# Design review: a minibinder against a Streptomyces tetratricopeptide repeat protein

Target sequence, possibly a single domain of the protein: LRARHSHANWTGKAGDAAQARDLFAALVTDRARVLGPDHPHTLAARVHHARWTGDAGDPAQARDLWATLVTDRVRVLGADHPDTLRARHSHANWTGKAGDAAQARDLFAALVTDRGRVLGPDHPHTLSARREQASWTRQAGSARDTYS

Starting minibinder, 68 residues: SSSSLSSAEYLQLFYDIIGRYNDEIDAASASSSSDDDDDDAWDDIEYAVYQKAEQQLEEELRREAEEQ

Modelled complex:
């Protein structure tokens, strides 16, 4: 199972995101069966499945996979756990890449608040979320300017 | 590793060790302005942390079993 994870990730880094996505989808199924659905290696396979799904050109599915990961990490680790907050970062990113810049902006705004409370307002992860909020705000404003 | 641990206890220990490694990474990030939210790099870092934490947990459990 570990060798399959490295092979699948290398396949994606070599440029075959669609094959990496499919390899990780299979690995998620097998790890959940062997190790259980909440095992860190099962969740790690789900992270890479979601990443390569997005890179393979399906940002809406990547967004939905990340939303499920956020839910499961809240259940397993709690809402304030760093890994939960990282999953929220990825969910917000793929929400924007799926075409919903306004929702991505709002998700990053909430993440800035929560990372600021948990890690401090000047923590690099808080600042990263703030930069993403600004980026998606500009994209939402650009779409609004075009519309109006 | 030892049959004296439930699956829930094993997972809790595993996540505790993961938390310690993540605290070390967060402390290093606080002292440098690295782009640690690049989603490609972060996914790889997370997996590497999980591999290291599993190795450390298995070593600790093996050592404890040998001391008993």
């Amino acid at each position: 199972l570990r060798a399959r994870h490295s092979h699948a990730n290398w396949t994606g880094k070599a440029g075959d995101a669609a094959q990496a996505r499919d390899l990780f989808a299979a690995l998620v199924t097998d790890r959940a069966r062997v190790l259980g659905p909440d095992h860190p290696h099962t969740l790690a396979a789900r992270v890479h499945h979601a990443r390569w799904t997005g890179d393979a050109g399906d940002p809406a599915q990547a967004r939905d996979l990340w939303a499920t990961l956020v839910t499961d990490r809240v259940r397993v680790l709690g809402a304030d756990h760093p890994d939960t907050l990282r999953a929220r970062h990825s969910h917000a990113n793929w929400t924007g890449k799926a075409g919903d810049a306004a929702q991505a902006r709002d998700l990053f705004a909430a993440l800035v608040t929560d990372r600021g409370r948990v890690l401090g307002p000047d923590h690099p992860h808080t600042l990263s979320a703030r930069r993403e909020q600004a980026s998606w705000t500009r994209q939402a404003g650009s779409a609004r300017d075009t519309y109006s | 590793s030892s049959s004296s641990l439930s699956s829930a206890e094993y997972l809790q220990l595993f996540y505790d060790i993961i938390g310690r490694y993540n605290d070390e990474i967060d402390a290093a990030s606080a002292s440098s302005s690295s782009d640690d939210d690049d989603d490609d790099a972060w996914d790889d870092i997370e997996y590497a942390v999980y591999q290291k934490a599993e190795q450390q947990l298995e070593e600790e459990l093996r050592r404890e079993a040998e001391e008993q």

The site lay mostly on the target's helices. It included basic residues (R2, K13, R51, R73, R86), histidines (H39, H41, H81, H89, H125), the acids D55 and D83, and nonpolar residues such as P40, A44, V76 and L77. Every structure and effect reported here came from a predictive model, not from measurement.

Each trial altered the incumbent, the best design up to that point. The first incumbent was the starting design, which could not be placed reliably on the target.

## Trial 1: L11F, F14Y, A30K, E46I

The changes fell on binder L11 and F14 in helix 1, A30 in the loop and E46 in helix 2, none with assignable contacts. Predicted binding dropped. The variant's placement was also uncertain, leaving no structural explanation.

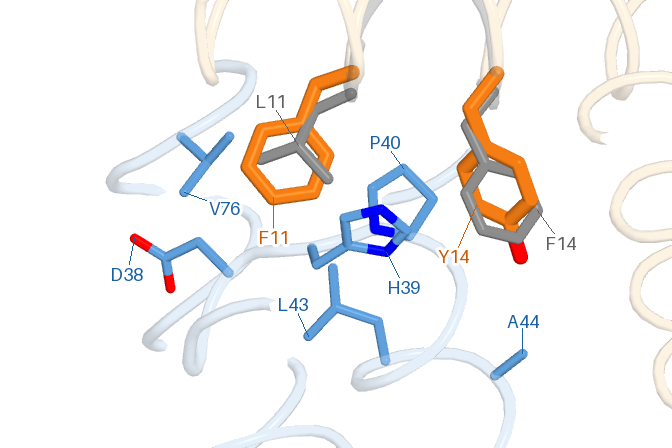
L11F and F14Y with target H39, P40 and L43, showing old side chains in gray, new ones in orange and target residues in blue. Only one of the repeated predictions is pictured each time, with dashes for its possible hydrogen bonds; the description keeps to bonds found in a majority of the models.

## Trial 2: S29L, E46Q, E54R

Binder S29 in helix 1 became leucine, while helix 2 had one acid neutralized and another reversed in charge. Their original partners were unknown. In the model, the set appeared to compromise binding. No reliable pose emerged, though removing acids may have been costly against so basic a site.

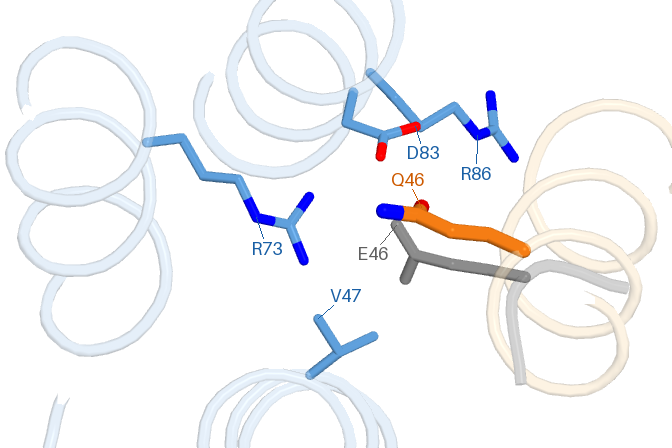
E46Q with target R73, D83 and R86.

## Trial 3: D36V, Q51S

Two polar residues in binder helix 2, neither with defined partners, became a nonpolar valine and a short serine. For this binder, the pair was predicted to hinder binding. The pose remained unresolved, and so did the cause.

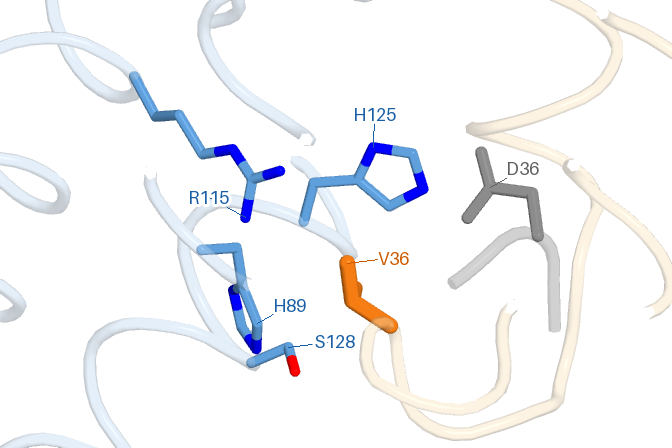
D36V with target H89, R115, H125 and S128.

## Trial 4: D44E, E54M

In the still unplaced helix 2, binder D44 grew by one methylene and E54 lost its charge. The computed effect on binding was a decrease. There were no dependable contacts to show whether length or charge mattered.

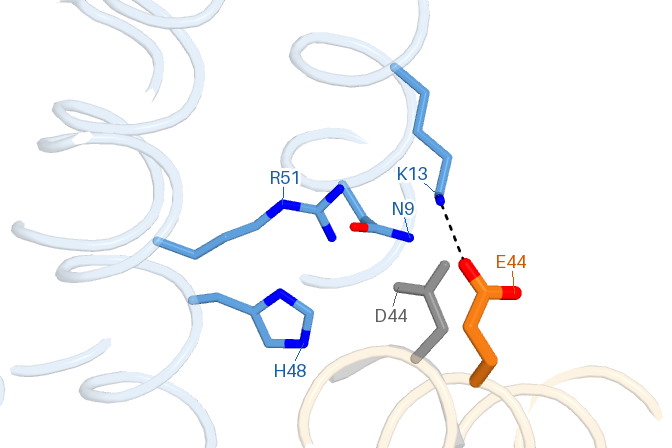
D44E with target N9, K13, H48 and R51.

## Trial 5: Y15R, D40E, Q51I

Binder Y15 traded its ring for a positive charge, D40 lengthened and Q51 became nonpolar. None had established contacts. Against the incumbent, the changes were predicted to leave a poorer binder. It too lacked a trustworthy pose, and the starting design stayed in place.

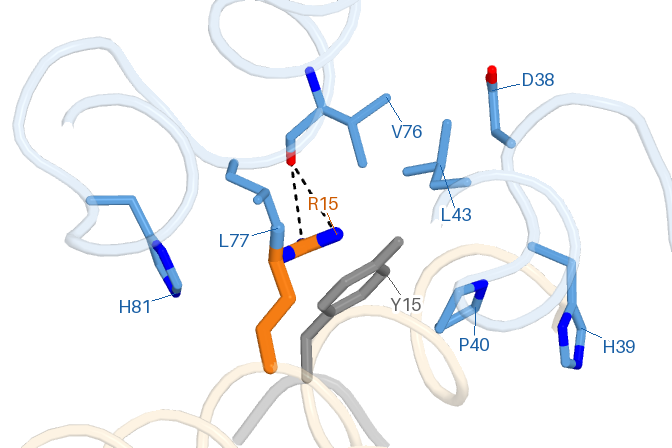
Y15R with target D38, P40, V76 and L77.

## Trial 6: D35S, W42Y

The binder's loop lost an acid, and W42 in helix 2 became a smaller aromatic. Neither old residue had a known partner. Modelled binding rose, and both changes were carried forward.

The binder now had a definite pose. Its Y42 hydrogen-bonded to target D83 and lay against R86 and H125, while its S35 made no lasting contact. A ring bearing a hydroxyl plausibly suited this polar patch, although the tyrosine was not tested alone.

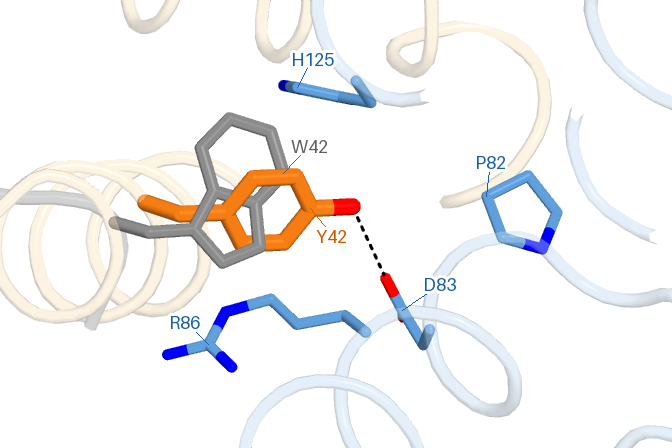
W42Y with target D83, R86 and H125.

## Trial 7: G19E, E64Q

Neither binder G19 in helix 1 nor E64 in helix 2 had touched the target consistently. Replacing them appeared to boost predicted binding, and the variant became the incumbent.

Binder E19 rested against target H81 and hydrogen-bonded to it, whereas Q64 stayed out of the interface. Elsewhere, binder N22 lost its packing with target P82, and binder D40 no longer sat near the like charge of target D55. The new bond probably contributed, and replacing glycine may also have steadied the helix.

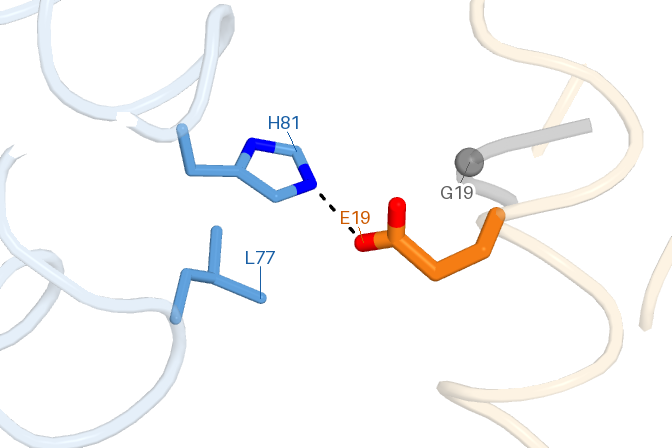
G19E with target L77 and H81.

## Trial 8: S35T, Q51M, E54K

Binder E54 had formed a salt bridge with target R2 and both packed and hydrogen-bonded with H41. Binder Q51 had grazed the same pair, and S35 had no steady partner. The changes were predicted to hinder binding severely.

The pose became indeterminate. A lysine facing target R2 would turn attraction into repulsion, making E54K the likeliest cause.

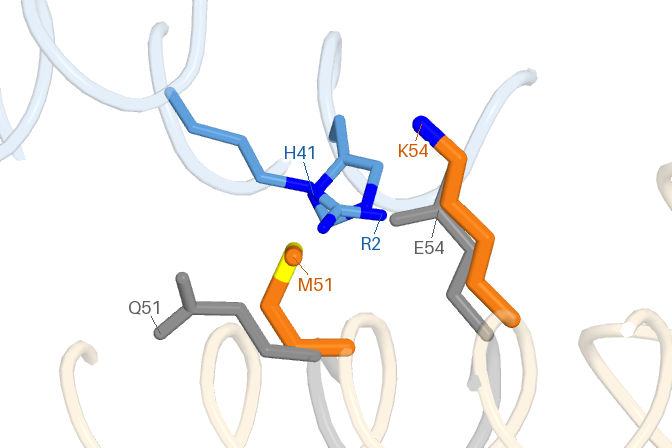
E54K and Q51M with target R2 and H41.

## Trial 9: F14W, D39A, Y42W, D44L

Binder F14 had packed against target H39 and P40, binder D39 had paired with target R86, and binder Y42 had engaged target D83, R86 and H125. Binder D44 had made salt bridges to target K13 and R51 and hydrogen bonds to N9 and H48. The computed result was a large decrease in binding.

No reliable placement survived. Leucine could supply none of D44's polar bonds, and tryptophan lacked Y42's hydroxyl, but the blame could not be apportioned.

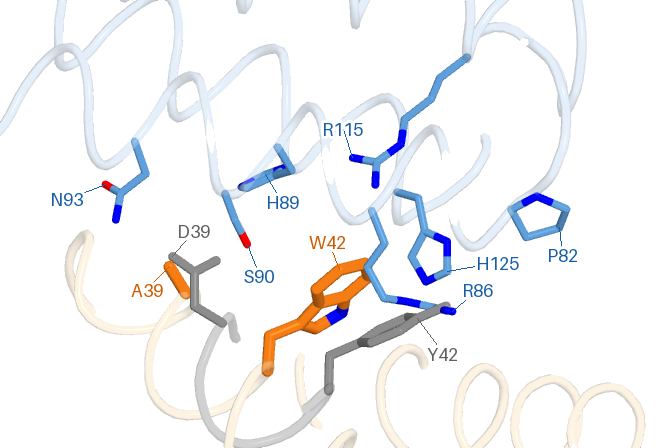
Y42W and D39A with target R86, H89 and H125.

## Trial 10: Y15W, S29A

In helix 1, binder Y15 had hydrogen-bonded to the backbone of target D38 while nestling against P40, V76 and L77. Binder S29 had hydrogen-bonded to target H125. The variant was predicted to bind less well than the incumbent.

Binder W15 kept the tyrosine's contacts and added target L43, but A29 merely leaned on target H125. Binder D26 also exchanged a hydrogen bond to target H123 for packing on H125. The added packing may not have repaid the lost hydrogen bonds, or tryptophan may have fitted less comfortably.

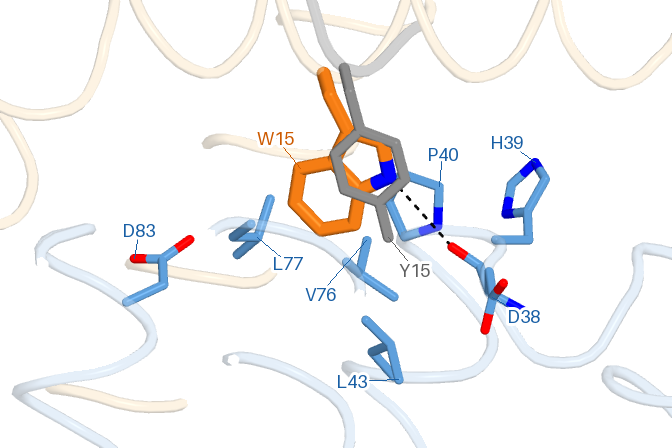
Y15W with target D38, P40, L43, V76 and L77.

## Trial 11: N22R, D39W

Binder N22 in helix 1 had only brushed target H81. Binder D39 in helix 2 had held target R86 through a salt bridge, a backbone hydrogen bond and packing. Binding rose in the model, and both changes were kept.

Binder R22 formed a salt bridge with target D83 and lay against P82. Binder W39 spread across target R86, H89, R115 and H125, hydrogen-bonding to H89. Binder D37 gained a hydrogen bond to target S128, although D26 lost target H123 and D40 again approached target D55. The broad indole and new charge pair together seemed to outweigh these costs and the surrendered salt bridge.

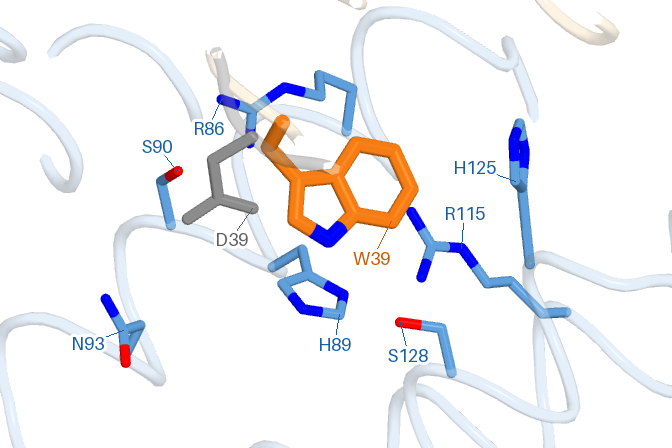
D39W with target R86, H89, R115 and H125.

## Trial 12: L11V, F14L, E46R

Binder L11 and F14 had covered target H39, with F14 also reaching target P40. Binder E46 had formed a salt bridge with target R73 while lying near the acidic D83. In the prediction, the changes appeared to compromise binding badly.

The pose shifted. Binder V11 and L14 retained their partners, with V11 adding target D38, but R46 only skimmed target D83. Binder W39 left target H89 and met V47, W66 and S90. Losing the bridge to target R73 was a plausible cause, though the smaller helix 1 side chains may have shared responsibility.

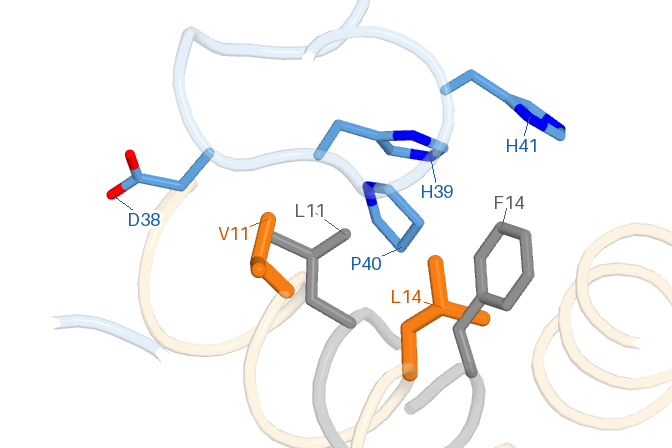
F14L and L11V with target D38, H39 and P40.

## Trial 13: Y15M, D26Q

Binder Y15 had linked the target's D38 backbone to its nonpolar patch around P40, and binder D26 had rested on target H125. For this binder, the pair was expected to hinder binding greatly.

The variant could not be placed with confidence. Methionine offered neither a ring nor a hydroxyl, which may explain the loss, although D26Q could not be excluded.

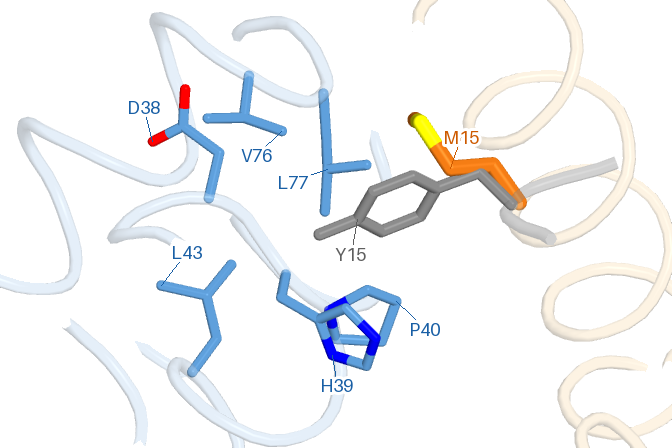
Y15M with target D38, P40, V76 and L77.

## Trial 14: E19Q, Y47R, E54R

Binder Y47 in helix 2 had packed against target H5, H41 and A44 and hydrogen-bonded to R31. Binder E19 had engaged target H81, and binder E54 had held target R2 and H41. Computed binding showed a steep decrease.

No dependable pose remained. Removing acids and presenting arginines to a basic surface probably created repulsion, compounded by the loss of the tyrosine's packing.

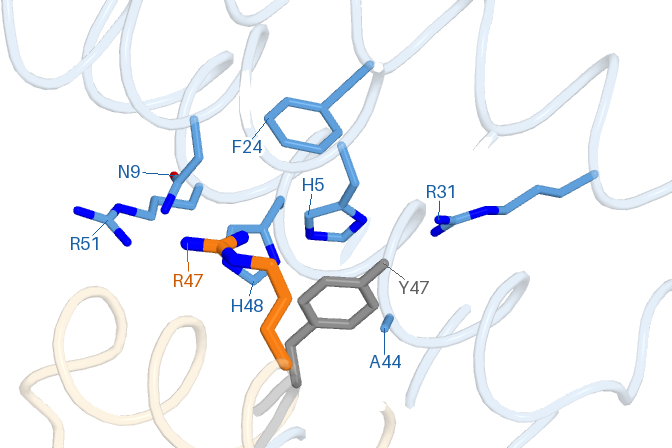
Y47R with target H5, R31 and A44.

## Trial 15: I25F, D26E, Q51L

In helix 1, binder I25 had no steady contact and D26 lay against target H125. In helix 2, binder Q51 rested on target R2. Against the incumbent, the changes were predicted to give a better binder, and all were adopted.

Binder L51 packed against target R2 and H41. Binder F25 only grazed target D83, E26 lightly touched target P82, H123 and H125, and binder R22 lost its packing with target P82. Leucine's fit was a reasonable explanation, but hydrophobicity was no guarantee: isoleucine and methionine here had belonged to losing sets.

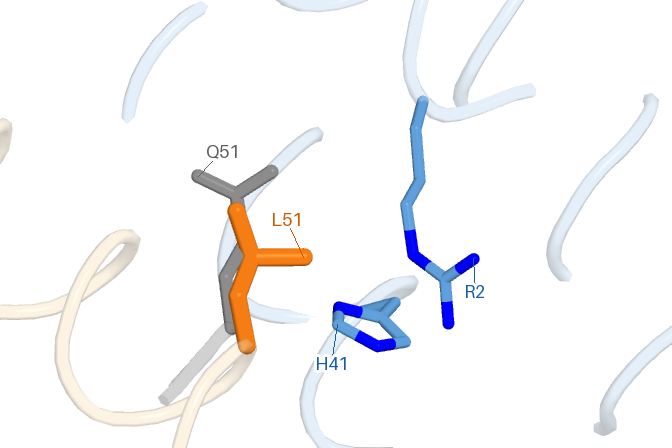
Q51L with target R2 and H41.

## Trial 16: S3A, S7R, S29T, S32L

Of these binder serines, S3 and S32 lay in loops and S7 and S29 in helix 1. Only S29 had even a faint contact, with target H125. Predicted binding rose, and the changes were retained.

Binder T29 and L32 made backbone hydrogen bonds to target H125. Binder R7 brushed target V34, L35 and G36, while binder A3 stayed free. Binder S33 gained backbone hydrogen bonds to target S128 and R131, and binder D36 a salt bridge to target K97, though Y47 lost packing with target R31. So much backbone involvement suggested a better-seated loop, with no single change clearly responsible.

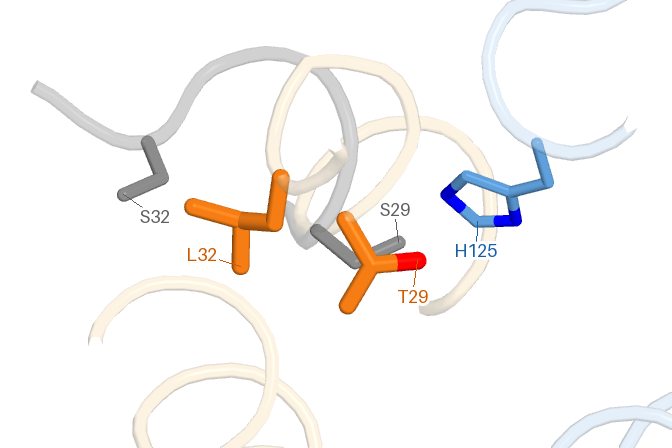
S29T and S32L with target H125.

## The final design and what the target favored

The trial 16 variant was the best overall, with a confidently modelled interface and far better predicted binding than the start. It carried S3A, S7R, G19E, N22R, I25F, D26E, S29T, S32L, D35S, D39W, W42Y, Q51L and E64Q.

Final sequence: SSASLSRAEYLQLFYDIIERYRDEFEAATASLSSSDDDWDAYDDIEYAVYLKAEQQLEEELRRQAEEQ

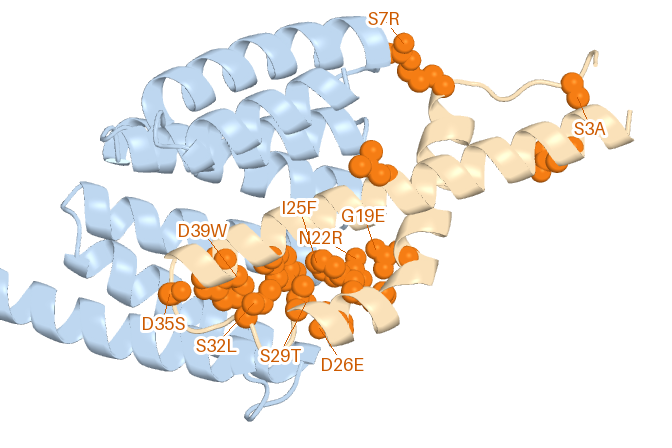
The final complex, with the target pale blue, the binder pale orange and side chains that differ from the start as orange spheres.

Because changes always came in groups, preferences at single positions were inferences. Along binder helix 2, the predictions favored acids facing the target's bases: binder D36, D40, D43, E46 and E54 met target K97, R51, R86, R73 and R2, respectively, and binder D44 bridged target K13 and R51. Between them, aromatics at binder 39, 42, 47 and 50 and leucine at 51 supplied packing. Position 39 accommodated a broad tryptophan even at the expense of a salt bridge.

Along helix 1, the predictions favored nonpolar binder L11, F14 and I18 over target H39 and P40, with tyrosine at 15 providing both packing and a hydrogen bond. They also favored glutamate at binder 19 for target H81, arginine at binder 22 for target D83, and a backbone at binder 29 to 33 able to reach target H125, S128 and R131.

The changes to avoid, on these predictions, were positive charges at binder 46, 47 or 54, removal of the acid at 44, and replacement of F14 or Y15. Every variant containing one of them fared worse than its incumbent.